Recognition of a DUF503 domain-containing protein by an antibody Fv

An arginine projected from a loop of the target, offering a binder a positive charge, hydrogen-bond donors and a long aliphatic stem. It belonged to a DUF503 domain-containing protein from an Acidobacteriota bacterium, and the binder was an antibody Fv. All structures and outcomes described here were the judgments of a structure prediction model, not laboratory measurements.

Target sequence: MRSRVVTFSFRTDVSGERQDQILNEIAGWKQIEGASHLNRDAKLGLLQRLCYAYVSHDADTDDVVRRLNEFPEIETASEPPRRHL

Starting design: VH: DVQLQESGPSLVKPSQTLSLTCSVTGDEAEDDIWSWIRKFPGNRLEYMGYVLDGGSTNYNPSLKSRISITRDTSKNQYYLDLNSVTTEDTATYYCANLLDPYWGQGTLVTVSA VL: DIVLTQSPATLSVTPGNSVSLSCRASQSVYHNNHWYQQKSHESPRLLIKFAKFGGSGIPSRFSGSGSGTDFTLSINSVETEDFGMYFCQQFNLGPDTFGGGTKLEIK

Numbering is sequential along each chain rather than by an antibody scheme. Binder residues are marked VH or VL, and all others belong to the target. At the start, that arginine, Arg40, formed a salt bridge with VL Asp96. VL Phe50 and VH Leu99 rested on the strands around Tyr52 and Tyr54, while CDR-H1 paired its backbone with the target's C-terminal segment at Pro81 and Arg83.

In trial 1, VH Leu99 to Met, in CDR-H3, was predicted to be neutral. Methionine kept the contact with Val5 and the backbone hydrogen bond to Tyr54, but exchanged Tyr52 for Thr7. Elsewhere, VH Tyr78 lost its hydrogen bond to Arg83. One aliphatic side chain apparently served as well as the other, and the starting sequence remained the working design.

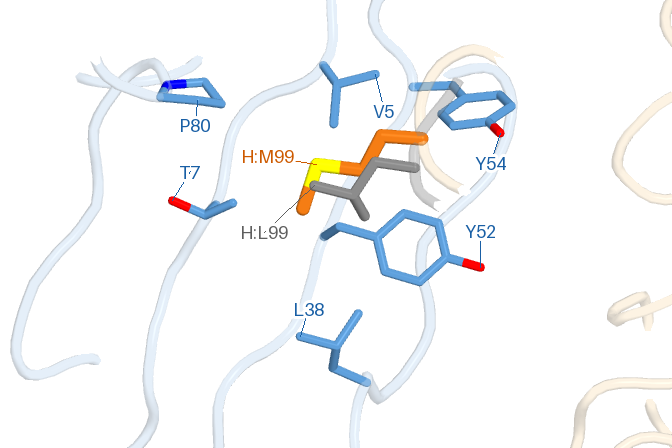
VH Leu99 to Met, with the old side chain in gray, the new one in orange, and target residues including Val5, Thr7, Tyr52 and Tyr54 in blue. Dashes in these pictures mark polar contacts in a single prediction; the text follows the consensus of the predictions, so the two can differ.

Trial 2, VH Ile33 to Phe in CDR-H1, was predicted to strengthen binding. Isoleucine had lain against Leu38, whereas phenylalanine reached Leu50 as well. The ring probably covered this nonpolar patch more fully, although VH Asp100 lost its packing against Arg2. The substitution entered the working design.

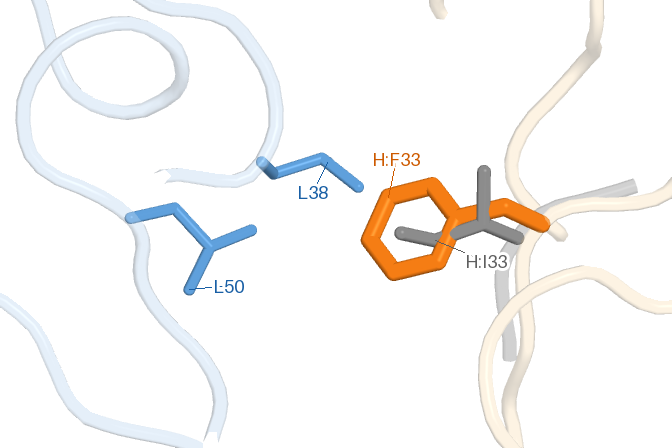
VH Ile33 to Phe, beside target Leu38 and Leu50.

Trial 3 changed VL Leu93 to Asn in CDR-L3 and left predicted binding about the same. Leucine had only grazed Arg40, and asparagine sat more closely against it. The closer contact brought no evident advantage, and leucine stayed.

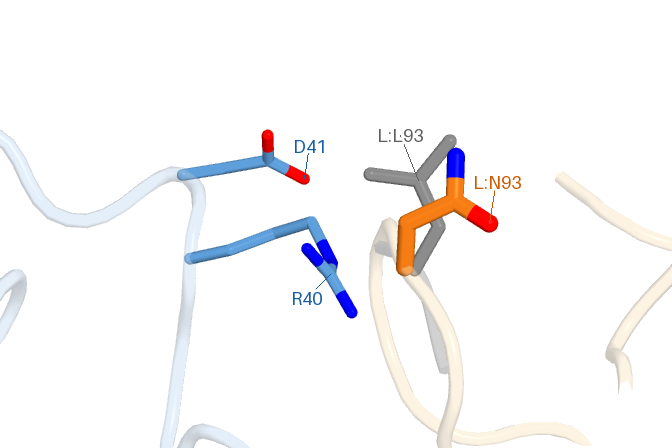
VL Leu93 to Asn, with target Arg40 and Asp41.

With VH Leu99 to Phe, in trial 4, the Fv was predicted to bind better. Phenylalanine preserved the contacts with Val5 and Tyr52 and the backbone bond to Tyr54, and added Leu38. Unlike methionine, it extended its reach without giving up Tyr52, which suggested that a broad, flat side chain suited this surface. VH Tyr50 also gained a hydrogen bond to the Leu38 backbone, though VH Phe33 left Leu50 and VH Asp53 lost a salt bridge with Arg83. The substitution was kept.

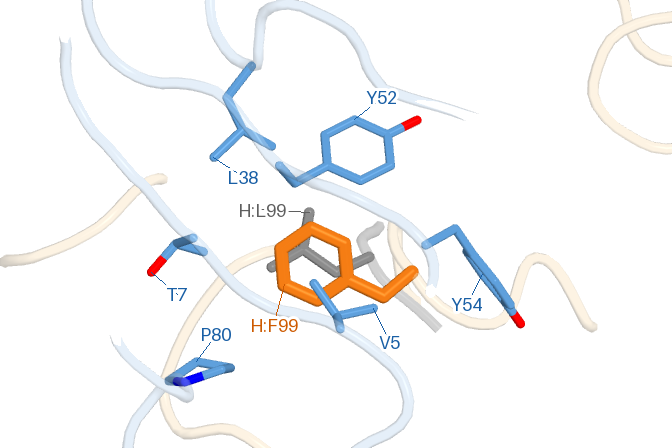
VH Leu99 to Phe, among target Val5, Leu38, Tyr52 and Tyr54.

In trial 5, VL Phe91 to Ile, in CDR-L3, was predicted to be deleterious. Phenylalanine had pressed against Ser36 and Arg40, with its backbone hydrogen-bonded to the arginine. Isoleucine made only glancing contact and lost that bond, presumably because a shorter, branched side chain could not fill the space of the ring. New contacts in VH did not compensate, and phenylalanine was retained.

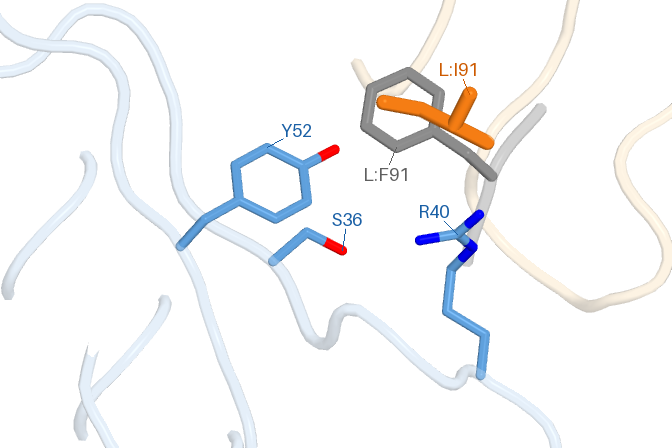
VL Phe91 to Ile, with target Ser36, Arg40 and Tyr52.

Trial 6 combined VH Gly26 to Ser, VH Tyr50 to Lys and VL Gly94 to Ala, and was predicted to be neutral. In CDR-H1, serine fitted against Leu85, which glycine had only brushed. The lysine in CDR-H2 maintained the bond to the Leu38 backbone, and the alanine in CDR-L3 maintained the backbone pairing with Arg40. VH Ala29 found new contacts, but CDR-H1 lost its backbone bonds to Arg83 and Leu85 and a salt bridge with Arg82. Gains and losses may have cancelled, and none of the substitutions was adopted.

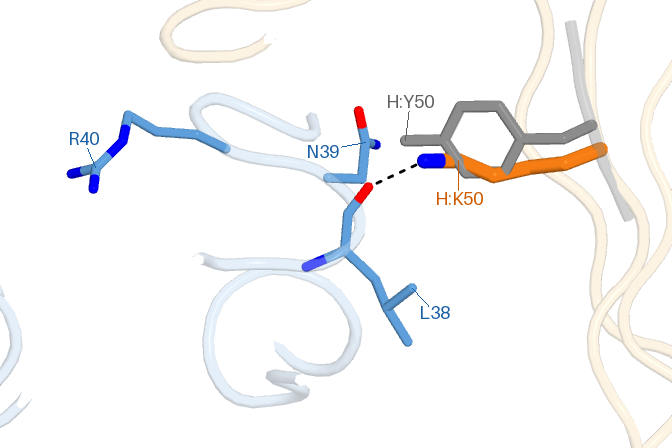
VH Tyr50 to Lys, near target Leu38, Asn39 and Arg40.

Trial 7, VH Ser56 to Leu in CDR-H2, was predicted to weaken binding. Serine had no lasting partner, and leucine reached Leu44. However, hydrogen bonds disappeared between VH Tyr50 and Leu38, VH Tyr78 and Arg83, and VL Phe91 and Arg40. These losses may have outweighed both the nonpolar contact and a new bond from VL Gly94 to Asp41. The working design was unchanged.

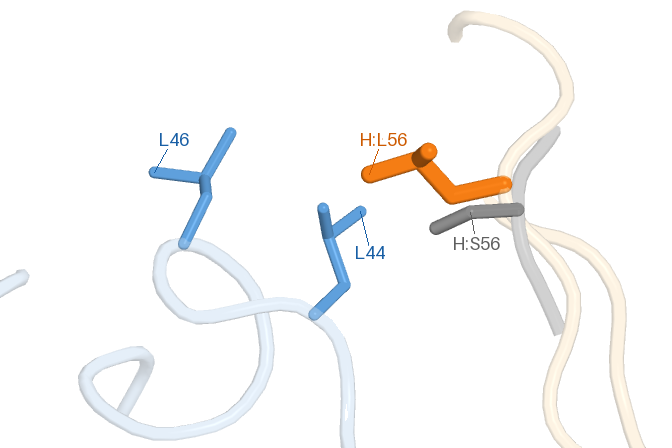
VH Ser56 to Leu, with target Leu44 and Leu46.

In trial 8, VH Asp100 to Tyr, in CDR-H3, was predicted to make little difference. Aspartate by then only skimmed Tyr54, and tyrosine was similarly loose beside Ser3. The VH Asp53 salt bridge with Arg83 returned while the VH Tyr50 bond to Leu38 was lost. Neither side chain seemed to contribute much in this setting, so aspartate remained.

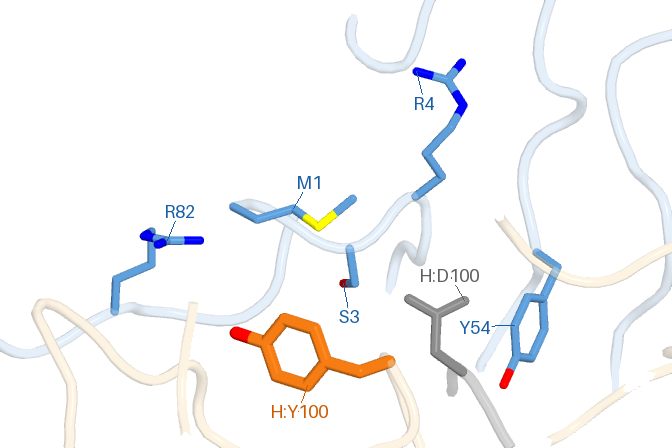
VH Asp100 to Tyr, near target Met1, Ser3 and Tyr54.

The variant in trial 9, VH Leu52 to Pro in CDR-H2, was predicted to bind worse. Leucine had leaned on Leu38, while proline made no stable contact with the target. Uncovering Leu38 was a possible cause, as was the restriction that proline places on a backbone. The substitution was discarded.

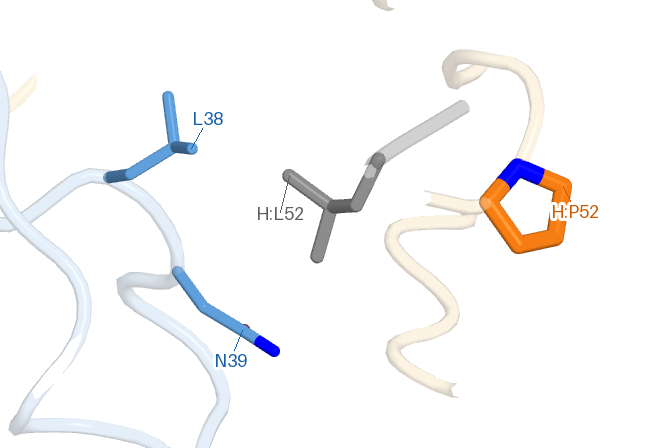
VH Leu52 to Pro, with target Leu38 and Asn39.

Trial 10 paired VH Leu98 to Phe, in CDR-H3, with VL Gly94 to Ala, and the pair was predicted to be neutral. Leucine had scarcely reached Leu38, whereas phenylalanine met both Leu38 and Arg40. Alanine touched Arg40 but lacked the glycine's backbone bond to it. As in trial 6, CDR-H1 lost polar links to Arg82, Arg83 and Leu85, which perhaps offset the added packing. Neither substitution was carried forward.

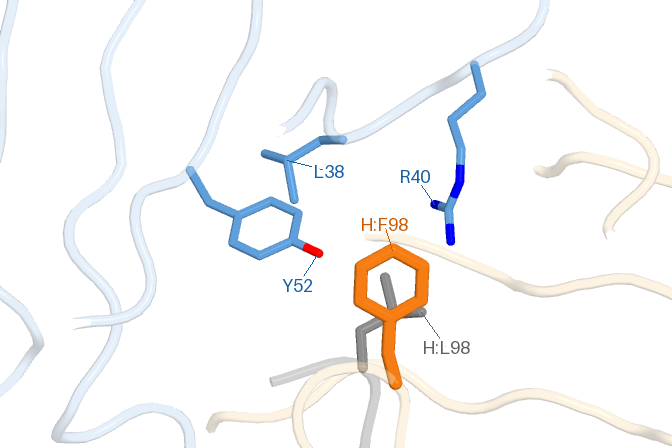
VH Leu98 to Phe, among target Leu38, Arg40 and Tyr52.

In trial 11, VH Asp100 to Tyr together with VL Asn92 to Tyr was predicted to be beneficial. In CDR-L3, VL Tyr92 lay against Arg40 and bonded to it through its backbone, where asparagine had made only slight contact. The corresponding bond from VL Phe91 was lost. VH Tyr100 now settled against Met1, Arg2 and Ser3 and hydrogen-bonded to their backbone. Because the VH substitution alone had been neutral in the same working design, the gain probably required VL Tyr92, by itself or in cooperation. Both were kept.

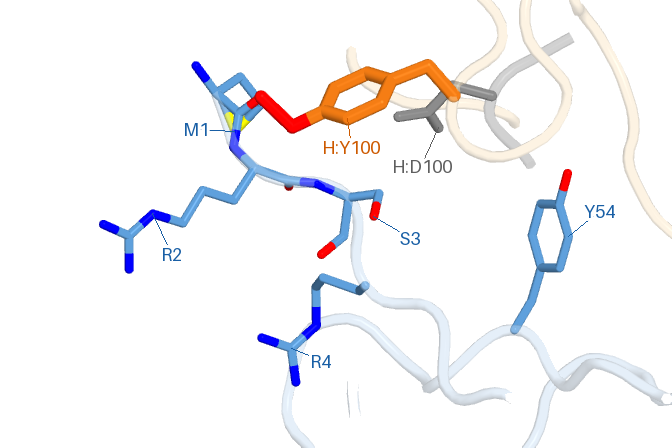
VH Asp100 to Tyr, with target Met1, Arg2, Ser3, Arg4 and Tyr54.

Trial 12, VH Leu98 to Asp, was predicted to weaken binding greatly. In the current working design, leucine rested on Tyr52 and its backbone bonded to Tyr54. Aspartate lost both interactions and formed no salt bridge with nearby Arg40, while VH Phe33 parted from Leu50. Since phenylalanine had been tolerated here in trial 10, the likely difficulty was a short, charged group in largely nonpolar surroundings. Leucine was retained.

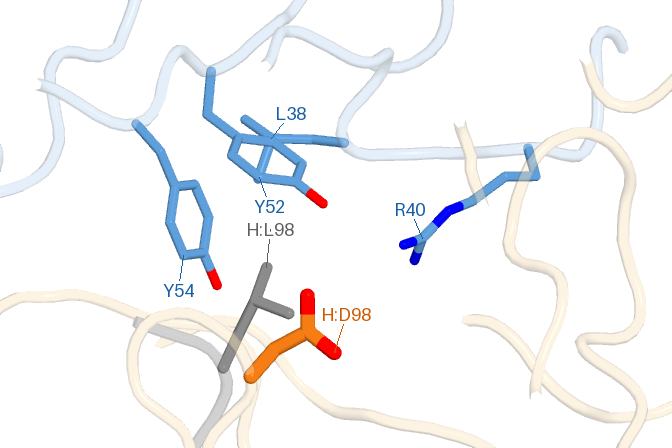
VH Leu98 to Asp, among target Leu38, Arg40, Tyr52 and Tyr54.

Trial 13 brought together VH Gly26 to Leu, VH Glu28 to Tyr and VH Asp53 to Phe, and the variant was predicted to bind far worse. Leucine, like glycine, hardly engaged Leu85. The tyrosine in CDR-H1 gave up the glutamate's salt bridge with Arg82 and its contact with His84, and the phenylalanine in CDR-H2 replaced a salt bridge to Arg83 with simple packing. Neighboring contacts with Leu85 also fell away. Removing acidic partners from this basic segment was a plausible cause, although no single substitution could be blamed. All were set aside.

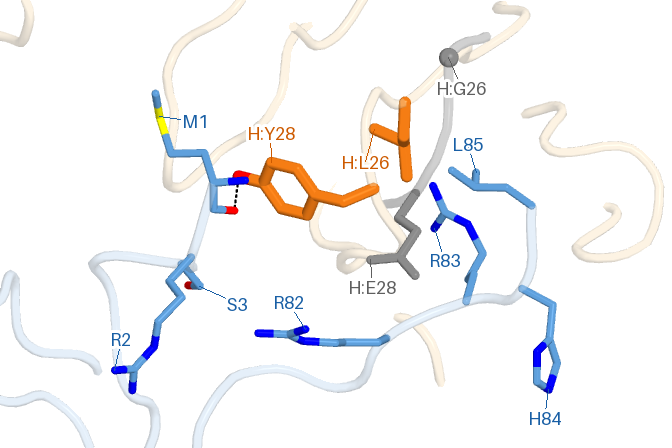
VH Glu28 to Tyr and VH Gly26 to Leu, near target Arg2, Arg82, Arg83, His84 and Leu85.

In trial 14, VH Ser56 to Leu was made again and was predicted to be neutral. Serine now touched Leu47, and leucine exchanged that contact for Leu44. Hydrogen bonds from VH Glu30 to Ser3 and from VH Tyr100 to Met1 were lost. The contrast with trial 7 suggested that the effect depended on the surrounding sequence. The working design kept serine.

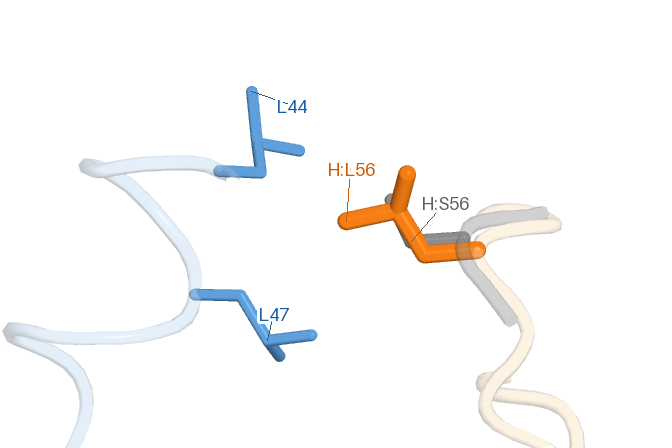
VH Ser56 to Leu, with target Leu44 and Leu47.

Trial 15 combined VH Asp31 to Tyr, VH Leu52 to Tyr and VH Ser56 to Leu, and was predicted to strengthen binding. In CDR-H1, VH Tyr31 preserved the backbone pairing and packing with Pro81, and lay against Arg83 in place of the aspartate's salt bridge. Both CDR-H2 positions left Leu47, with VH Leu56 reaching Leu44 and VH Tyr52 finding no consistent partner. Backbone bonds also formed from VH Phe99 to Tyr54 and from VL Gly94 to Asp41. The leucine alone had been neutral, so the gain probably needed at least one tyrosine, but their roles were not separated. All three were adopted.

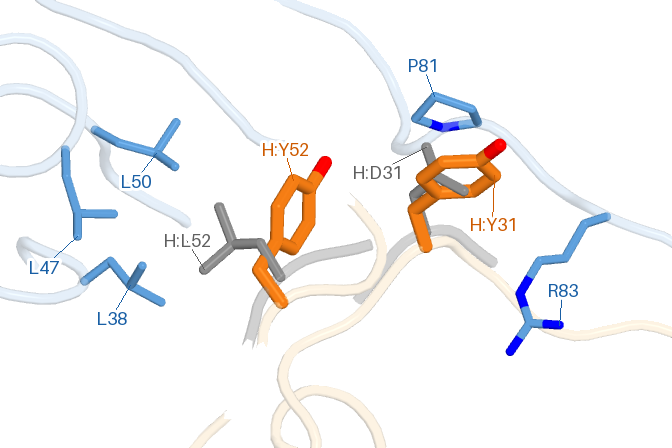
VH Asp31 to Tyr and VH Leu52 to Tyr, with target Leu38, Leu47, Leu50, Pro81 and Arg83.

This working design was the best overall and was predicted to bind far better than the starting Fv, with a confidently modelled interface. It carried VH Tyr31, VH Phe33, VH Tyr52, VH Leu56, VH Phe99, VH Tyr100 and VL Tyr92.

Final design: VH: DVQLQESGPSLVKPSQTLSLTCSVTGDEAEYDFWSWIRKFPGNRLEYMGYVYDGGLTNYNPSLKSRISITRDTSKNQYYLDLNSVTTEDTATYYCANLFYPYWGQGTLVTVSA VL: DIVLTQSPATLSVTPGNSVSLSCRASQSVYHNNHWYQQKSHESPRLLIKFAKFGGSGIPSRFSGSGSGTDFTLSINSVETEDFGMYFCQQFYLGPDTFGGGTKLEIK

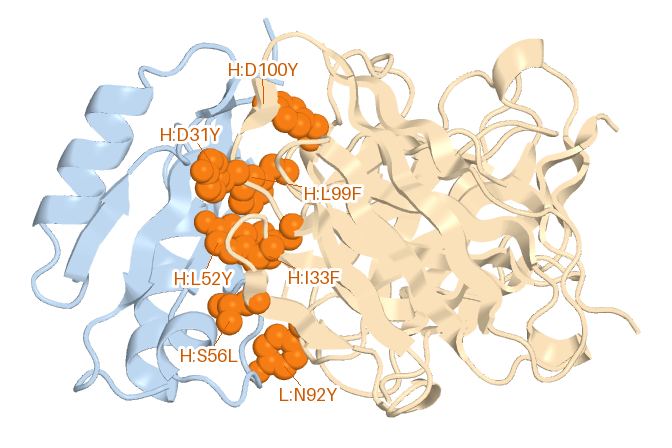
The whole final complex, with the target in pale blue, the binder in pale orange, and side chains that differ from the start as orange spheres.

The predictions favored aromatic cover for the target's nonpolar face: VH Phe33 over Leu38 and Leu50, and VH Phe99 over Val5 and Tyr52, flanked by a hydrophobic residue at VH position 98 and the unchanged VL Phe50. Around Ser36 and Arg40 they favored rings at VL positions 91 and 92, the latter tested only alongside VH Tyr100 at the target's N terminus. The C-terminal segment was best served by backbone pairing with CDR-H1 and by the acidic VH Glu28 and VH Asp53 facing Arg82 and Arg83, with room for tyrosine at VH position 31. The changes they disfavored were aspartate at VH position 98, proline at VH position 52, a smaller branched residue at VL position 91, and a set of bulky replacements that removed both of those acids.